# An antibody Fv against a bacterial histidine kinase

A glutamine at the end of a helix marks this site on a bacterial histidine kinase, with loops and short strands alongside it. The binder is an antibody Fv. All structures and binding outcomes here are computed, and none is measured.

Target sequence, possibly a single domain: MVQNHAIRLLVEDPSVLASLQFSLSIEGFDVVDHGLAALIIDEQYRGDGAQALEDLRAQGNCAPVVFLATHPNRRLRNRLAISRAILVEKPLMGDEIGRALGDFHNPIKAA

Starting Fv: VH: QVQLQQSGPELVRPGVSVKISCKGSGYTFLKFGIHWVKQSHAESLEWIGVIDIKYEVENYNQKFKDKATMTVDISSSTAYLELARLTSEDSAIYYCARFDPRVHAFDYWGQGTLVTVSS VL: DIVMTQTPKFLLVSAGDKVTITCKASQSILKFLTWYQQKPGQSPKLLIYYASKRYAGVPDRFTGSGYGTDFTFTISTVQAEDLAVYFCQQSVSSPFTFGGGTKVEIK

Computed backbone of the complex, before any changes:
């Protein structure tokens, strides 16, 4: 069982979800529907993905997070840094998710 | 005023499962994450994981991924820990604890649930 | 995982003595270091959070300090009711990890 490749998607936009499932399968990740994994959070998740991330951190969930956004502004970049998430800009290109997840080897850099 | 009340002690045989409850009162249950901690023999505290009440998103210590299952019933303000296929190494006191982001720590703990696996 | 190395494992002291406990993290945890007290037969209780801040109702004799990897917990004048096991814990990354504990006994 390769649990270090498990990813849970907090993504509601169908086109983003389809693109992610394709990209992740090519990179060898397992998409799962509950709780061992790094998280991918889309900016539009439940209408406000940044708020969802902040709520998770406030409850002590310190799982690795890759956050997806289109044209993120400075305020969003600051919120993501405080919440220790790695920003990946849409549209996705190549192996950006795999590289972002590799950066969690250095948790102090992400904080 | 804030209280986490856990279910009573369990004495079980190897191979069975046990489900521990943790009922929160005196606060808005959905505002705070519930964490689970194992205290095995001696001076050993191990973090099992967190269940995020509002989003129902869990994060497990990898060591417990095949042993523990955390769930929540928001309507009864109760969190659950299920331990599967028990062995003698699972004999311990299990605590639930509330995480408060203002102090970034466990500010309230349940009284603990002793699980004894007799061989 | 971030390893929390707590020393000493055991202290036998007289009432009025100063107790010093050290906790070292295997990598920086900034200020996200917590100290808990667990008296015999009880659950852990929060004493110090953010490395140095006393939780409400915690007596002044309990202090903490440190940042990054090296942290210290002190009981300035230990009292009989301070007989307990003391734990440090990091909350910067998953999994949260505890030190191995320090048992303080009063002779």

Numbering runs sequentially along each chain, without an antibody scheme. At the start, heavy CDR-H1, H2 and H3 converge on that glutamine, target Q59, while light CDR-L3 reaches target G60, C62 and R84. Each trial modifies the best design so far, called the reference.

## Heavy E58M

Heavy E58, in CDR-H2, forms a salt bridge with target R8. The binder carrying E58M is predicted to match the reference, which stays. Methionine only grazes target G35, so the bridge appears dispensable here.

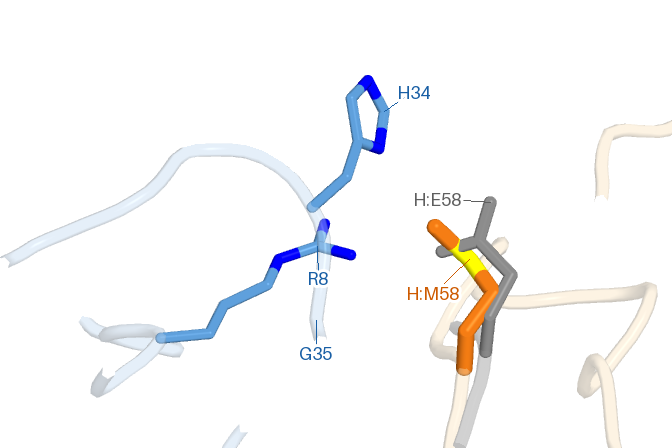
Heavy E58M near target R8, H34 and G35, with the old side chain gray, the new one orange and the target blue. Each close-up shows one of several predicted models, with close polar atoms joined by dashes; only those that persist from model to model count as bonds in the text.

## Heavy H35N

Heavy H35, in CDR-H1, hydrogen-bonds to the backbone of target Q59 and rests against target G60. With H35N included, the binder is expected to underperform the reference. Asparagine makes no lasting contact, and heavy V50 leaves target N61. The shorter side chain probably cannot reach the backbone, and histidine stays.

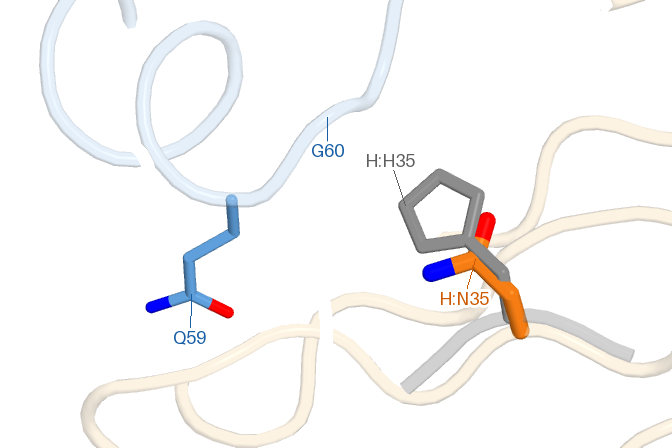
Heavy H35N with target Q59 and G60.

## Heavy N59Q and light V92E/S93N

Heavy N59, in CDR-H2, lies against target A63. In CDR-L3, light V92 bonds through its backbone to target R84, and light S93 brushes target C62. Predicted binding holds, leaving the reference unchanged.

The glutamine meets target L36 and N61 and bonds to the A37 backbone, the glutamate adds a salt bridge to target R84, and the asparagine touches target P64. Losses may offset these gains, as heavy V50 leaves target N61 and heavy Y55 leaves target Y45.

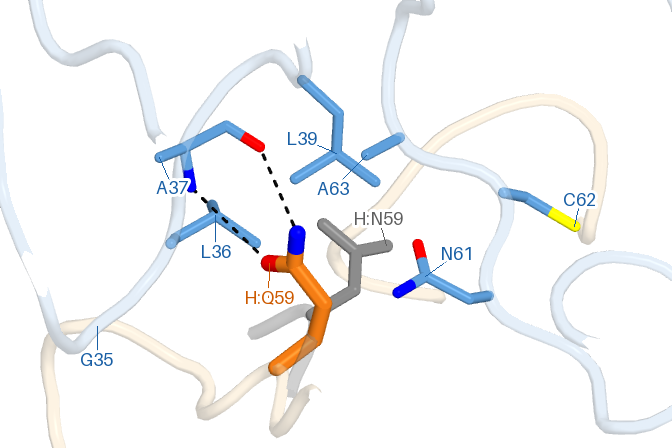
Heavy N59Q with target L36, A37, N61 and A63.

## Heavy P101Q

Heavy P101, in CDR-H3, sits against target A58. The P101Q binder is modelled as level with the reference and is not adopted. Glutamine keeps the same contact, suggesting that the proline ring is not essential.

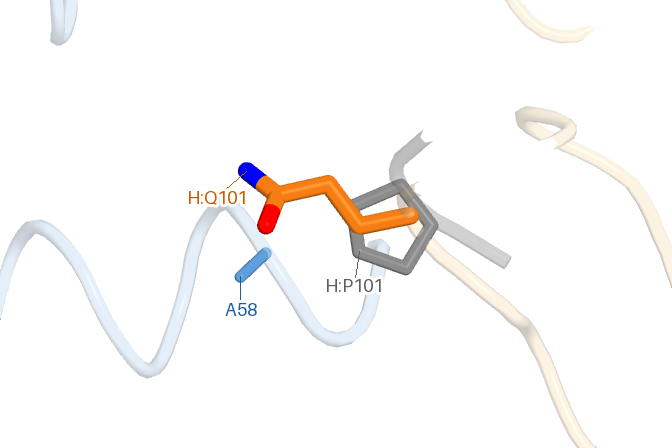
Heavy P101Q beside target A58.

## Heavy I53T

Heavy I53, in CDR-H2, bonds to target Q59 through its backbone. With I53T in place, the binder is expected to outbind the reference, and it becomes the new one. Threonine retains that bond and adds a side-chain hydrogen bond to the same glutamine. It is branched like isoleucine, but its hydroxyl likely suits the polar amide better.

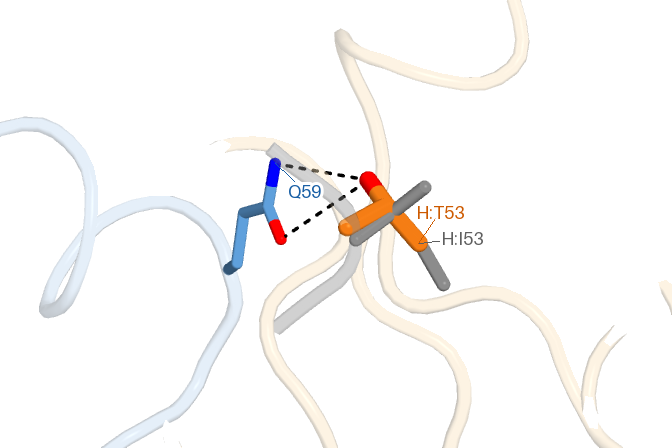
Heavy I53T beside target Q59.

## Heavy H35Y/F99L/P101K

Heavy H35 engages target Q59 and G60, heavy F99 in CDR-H3 covers target A58 through G60, and heavy P101 touches target A58. Predicted binding worsens, and the set is dropped.

Tyrosine keeps the bond to the target Q59 backbone but loses G60, leucine reaches only target Q59, and lysine stays on target A58. Heavy T53 also loses its side-chain bond. Glycine exposes flat backbone that suits a ring, so uncovering it may matter, though no substitution is isolated.

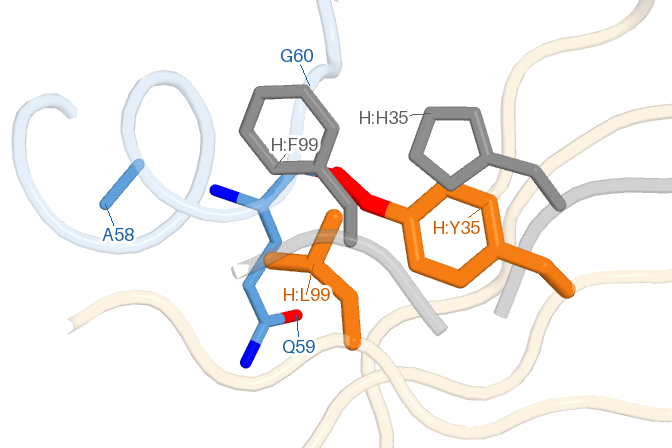
Heavy F99L and H35Y with target A58, Q59 and G60.

## Heavy F32Y/V57I and light V92D

Heavy F32, in CDR-H1, skims target Q59, and heavy V57, in CDR-H2, contacts target L10 and L56. Light V92 now only brushes target C62 and R84. This binder is predicted to outperform the reference, and all three substitutions carry forward.

Tyrosine remains peripheral, isoleucine lies against target R8 and L56, and aspartate forms a backbone hydrogen bond and a salt bridge with target R84. Fuller nonpolar packing or charge pairing could contribute, but this trial cannot separate them.

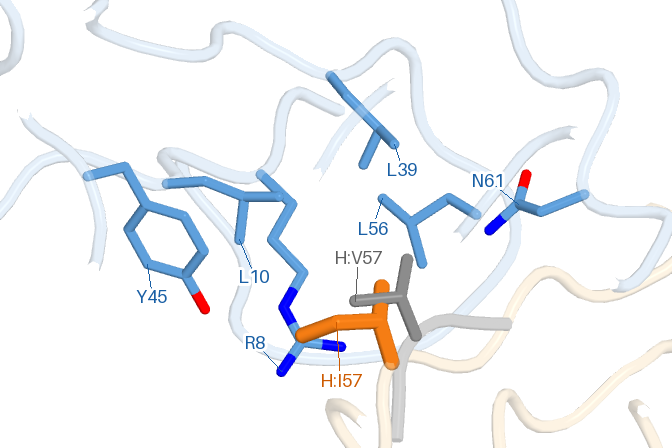
Heavy V57I with target R8, L10, L39 and L56.

## Heavy Y55F/E56R/N59P

In CDR-H2, heavy Y55 nestles among target Y45, R46, A52, D55 and L56, hydrogen-bonding to D55. Heavy E56 grazes target R8, and heavy N59 now touches target N61. With these substitutions, the binder is expected to fall far below the reference, which stays.

Phenylalanine loses the hydrogen bond and target Y45, arginine finds no stable partner, and proline shifts to target L36. The backbone bond from heavy G33 to target Q59 also disappears. The missing hydroxyl, repulsion from target R8 and a proline-constrained loop are all plausible causes.

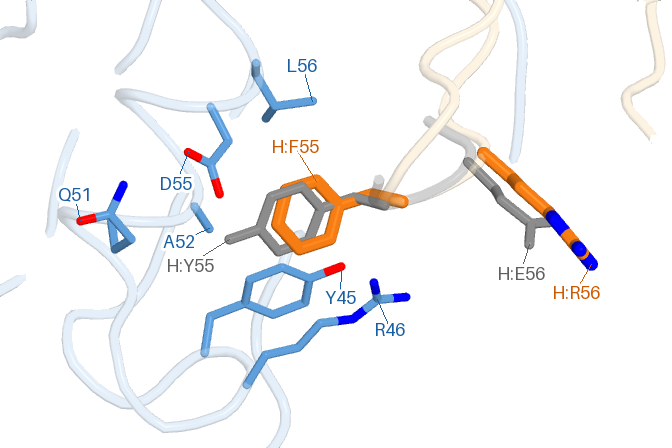
Heavy Y55F and E56R with target Y45, R46, A52, D55 and L56.

## Heavy Y32L

Heavy Y32 makes only glancing contact with target Q59. Predicted binding with Y32L worsens, so tyrosine stays. Leucine is just as marginal, and direct contacts do not explain the drop. Elsewhere, heavy D52 gains a bond to target Q59 and heavy E58 leaves target H34, so the ring may help position the loops.

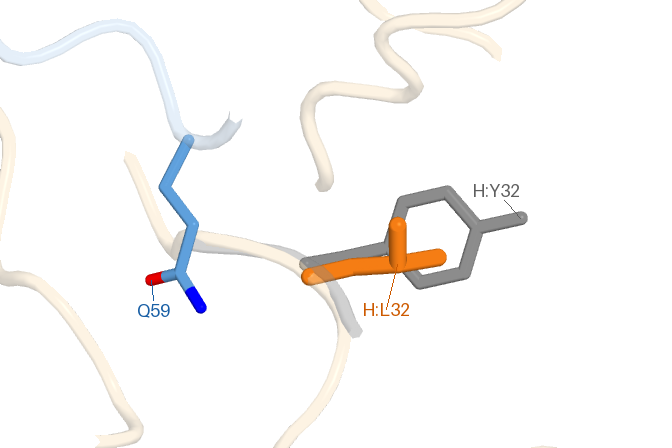
Heavy Y32L near target Q59.

## Light F32K

Light F32, in CDR-L1, brushes target R84. The F32K binder is predicted to outperform the reference and replaces it. Lysine puts a positive charge near that arginine, which would ordinarily be unfavorable, so the contacts leave this gain unexplained.

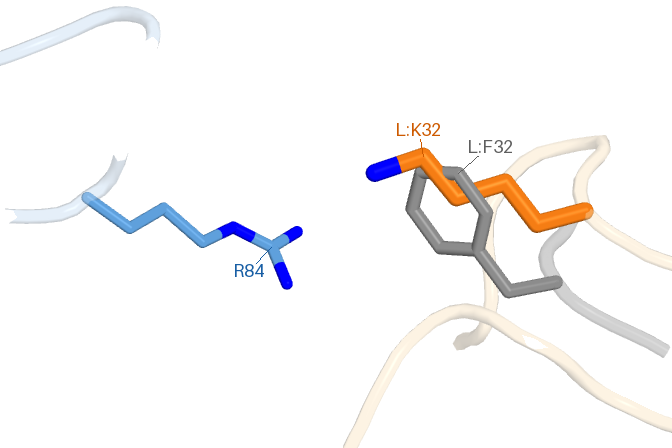
Light F32K near target R84.

## Heavy Y32L/F99I and light F96Y

Heavy Y32 skims target Q59, heavy F99 spans target A58 through G60, and light F96, in CDR-L3, presses against target G60 and C62. With these substitutions, the binder is expected to trail the reference, and none is kept.

Leucine stays marginal, isoleucine holds only target Q59, and tyrosine scarcely reaches target G60. Heavy H35 also leaves that glycine, and the bonds around target Q59 rearrange. Poorer coverage may hurt, but Y32L is already unfavorable alone.

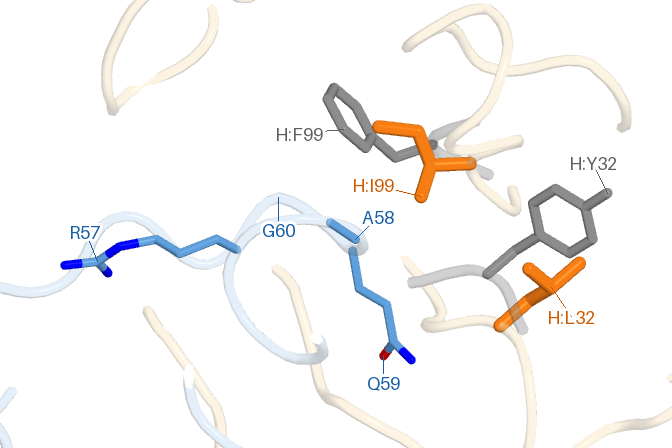
Heavy F99I and Y32L with target A58, Q59 and G60.

## Light D92V

Light D92 holds target R84 by a backbone hydrogen bond and a salt bridge. Predicted binding holds on reverting to valine, and the reference keeps aspartate. Valine merely grazes target C62 and R84, so this pairing seems to add little. The earlier gain may therefore owe more to heavy F32Y/V57I, although light K32 has arrived since.

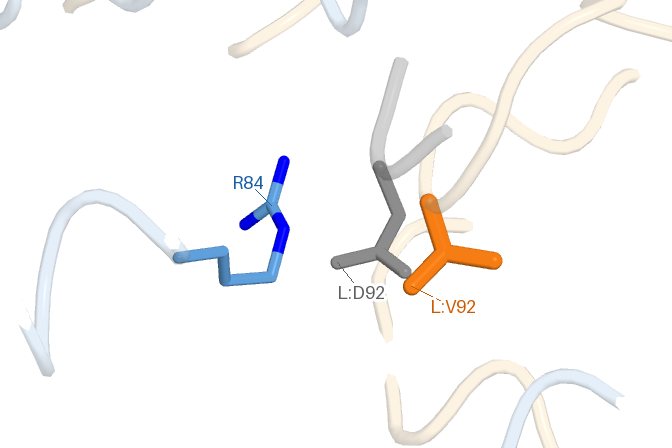
Light D92V beside target R84.

## Heavy K31T/I57S and light D92W

Heavy K31, in CDR-H1, brushes target Q59. Heavy I57 now sits against target L10, L39 and L56, with a backbone bond to target N61, and light D92 pairs with target R84. This binder is predicted to underperform the reference by a wide margin and is set aside.

Threonine stays peripheral, while tryptophan lies along target R84, keeping the backbone bond without the salt bridge. Serine hardly reaches its neighbors. A small polar group leaves the leucine patch uncovered, making I57S the likeliest cause, though it is not tested alone.

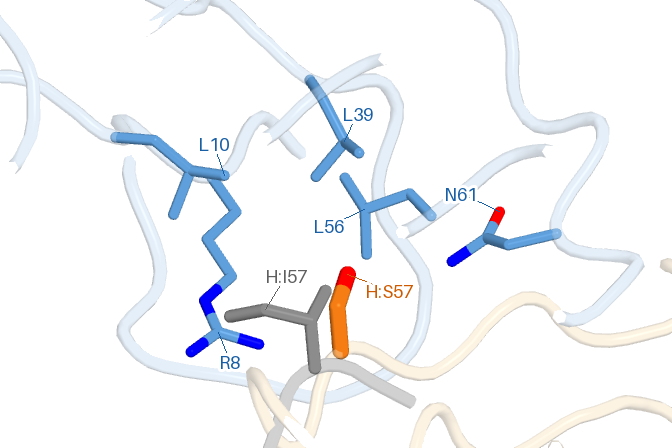
Heavy I57S with target L10, L39, L56 and N61.

## Heavy K31D

Heavy K31 lies at the fringe of target Q59. With K31D included, the binder is expected to track the reference closely, and lysine stays. Aspartate is equally peripheral, which probably explains why reversing the charge matters so little.

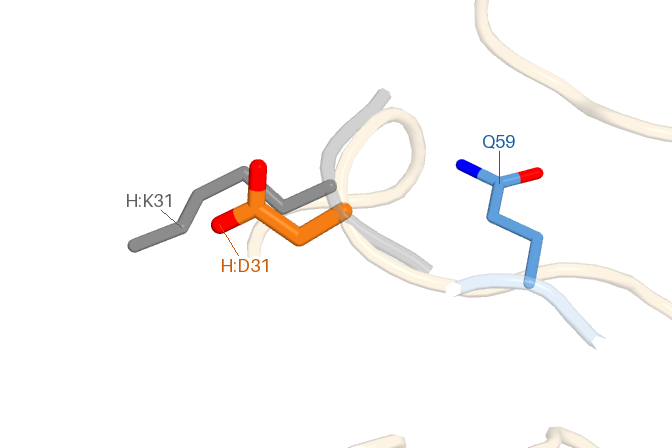
Heavy K31D near target Q59.

## Heavy D52L/T53S/E58S

In CDR-H2, heavy D52 contacts target L56, and heavy T53 bonds to target Q59 through backbone and side chain. Heavy E58 pairs with target R8 and bonds to the target G35 backbone. Predicted binding worsens sharply, and the reference stands.

Leucine contacts target L56 and Q59, but both serines lose their predecessors' bonds, and heavy I57 loses its bond to target N61. Since E58M was tolerated earlier, disruption around target Q59 is the stronger suspect, though the effects cannot be separated.

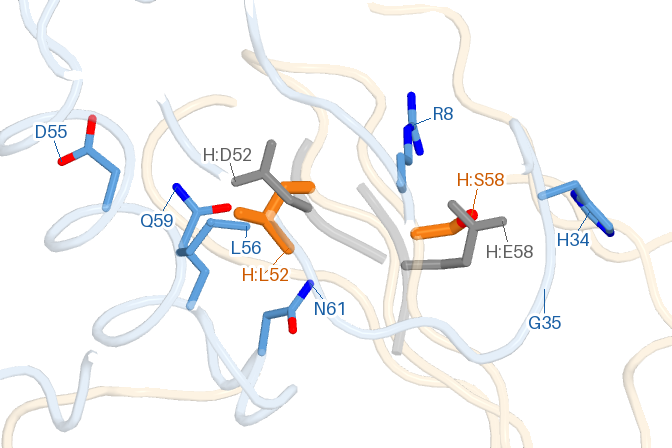
Heavy D52L and E58S with target R8, G35, L56 and Q59.

## The overall best design

The best design carries heavy F32Y/I53T/V57I and light F32K/V92D. It is predicted to bind far better than the starting Fv, with a confidently modelled interface.

Final Fv: VH: QVQLQQSGPELVRPGVSVKISCKGSGYTFLKYGIHWVKQSHAESLEWIGVIDTKYEIENYNQKFKDKATMTVDISSSTAYLELARLTSEDSAIYYCARFDPRVHAFDYWGQGTLVTVSS VL: DIVMTQTPKFLLVSAGDKVTITCKASQSILKKLTWYQQKPGQSPKLLIYYASKRYAGVPDRFTGSGYGTDFTFTISTVQAEDLAVYFCQQSDSSPFTFGGGTKVEIK

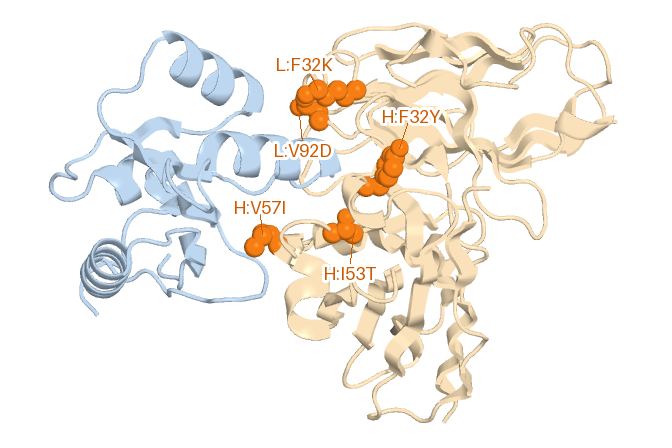
The final complex, with the target pale blue, the binder pale orange and side chains that differ from the start as orange spheres.

## What this target wants

The predictions favor surrounding target Q59 with hydrogen bonds, from the backbones of heavy L30, G33 and T53 and the side chains of heavy H35 and T53. They also favor an aromatic ring at heavy 32 and lysine at light 32, for reasons the contacts leave unclear.

Evidence from combined substitutions supports a branched hydrophobe at heavy 57 against target L10, L39 and L56, tyrosine at heavy 55 bonding to target D55, and phenylalanines at heavy 99 and light 96 over target G60.

Heavy 31, 58 and 101 and light 92 tolerate the single substitutions tried, and neither salt bridge, to target R8 or R84, appears essential. The predictions argue against asparagine at heavy 35, leucine at heavy 32, and combinations that strip CDR-H2 of its hydrogen bonds or nonpolar bulk.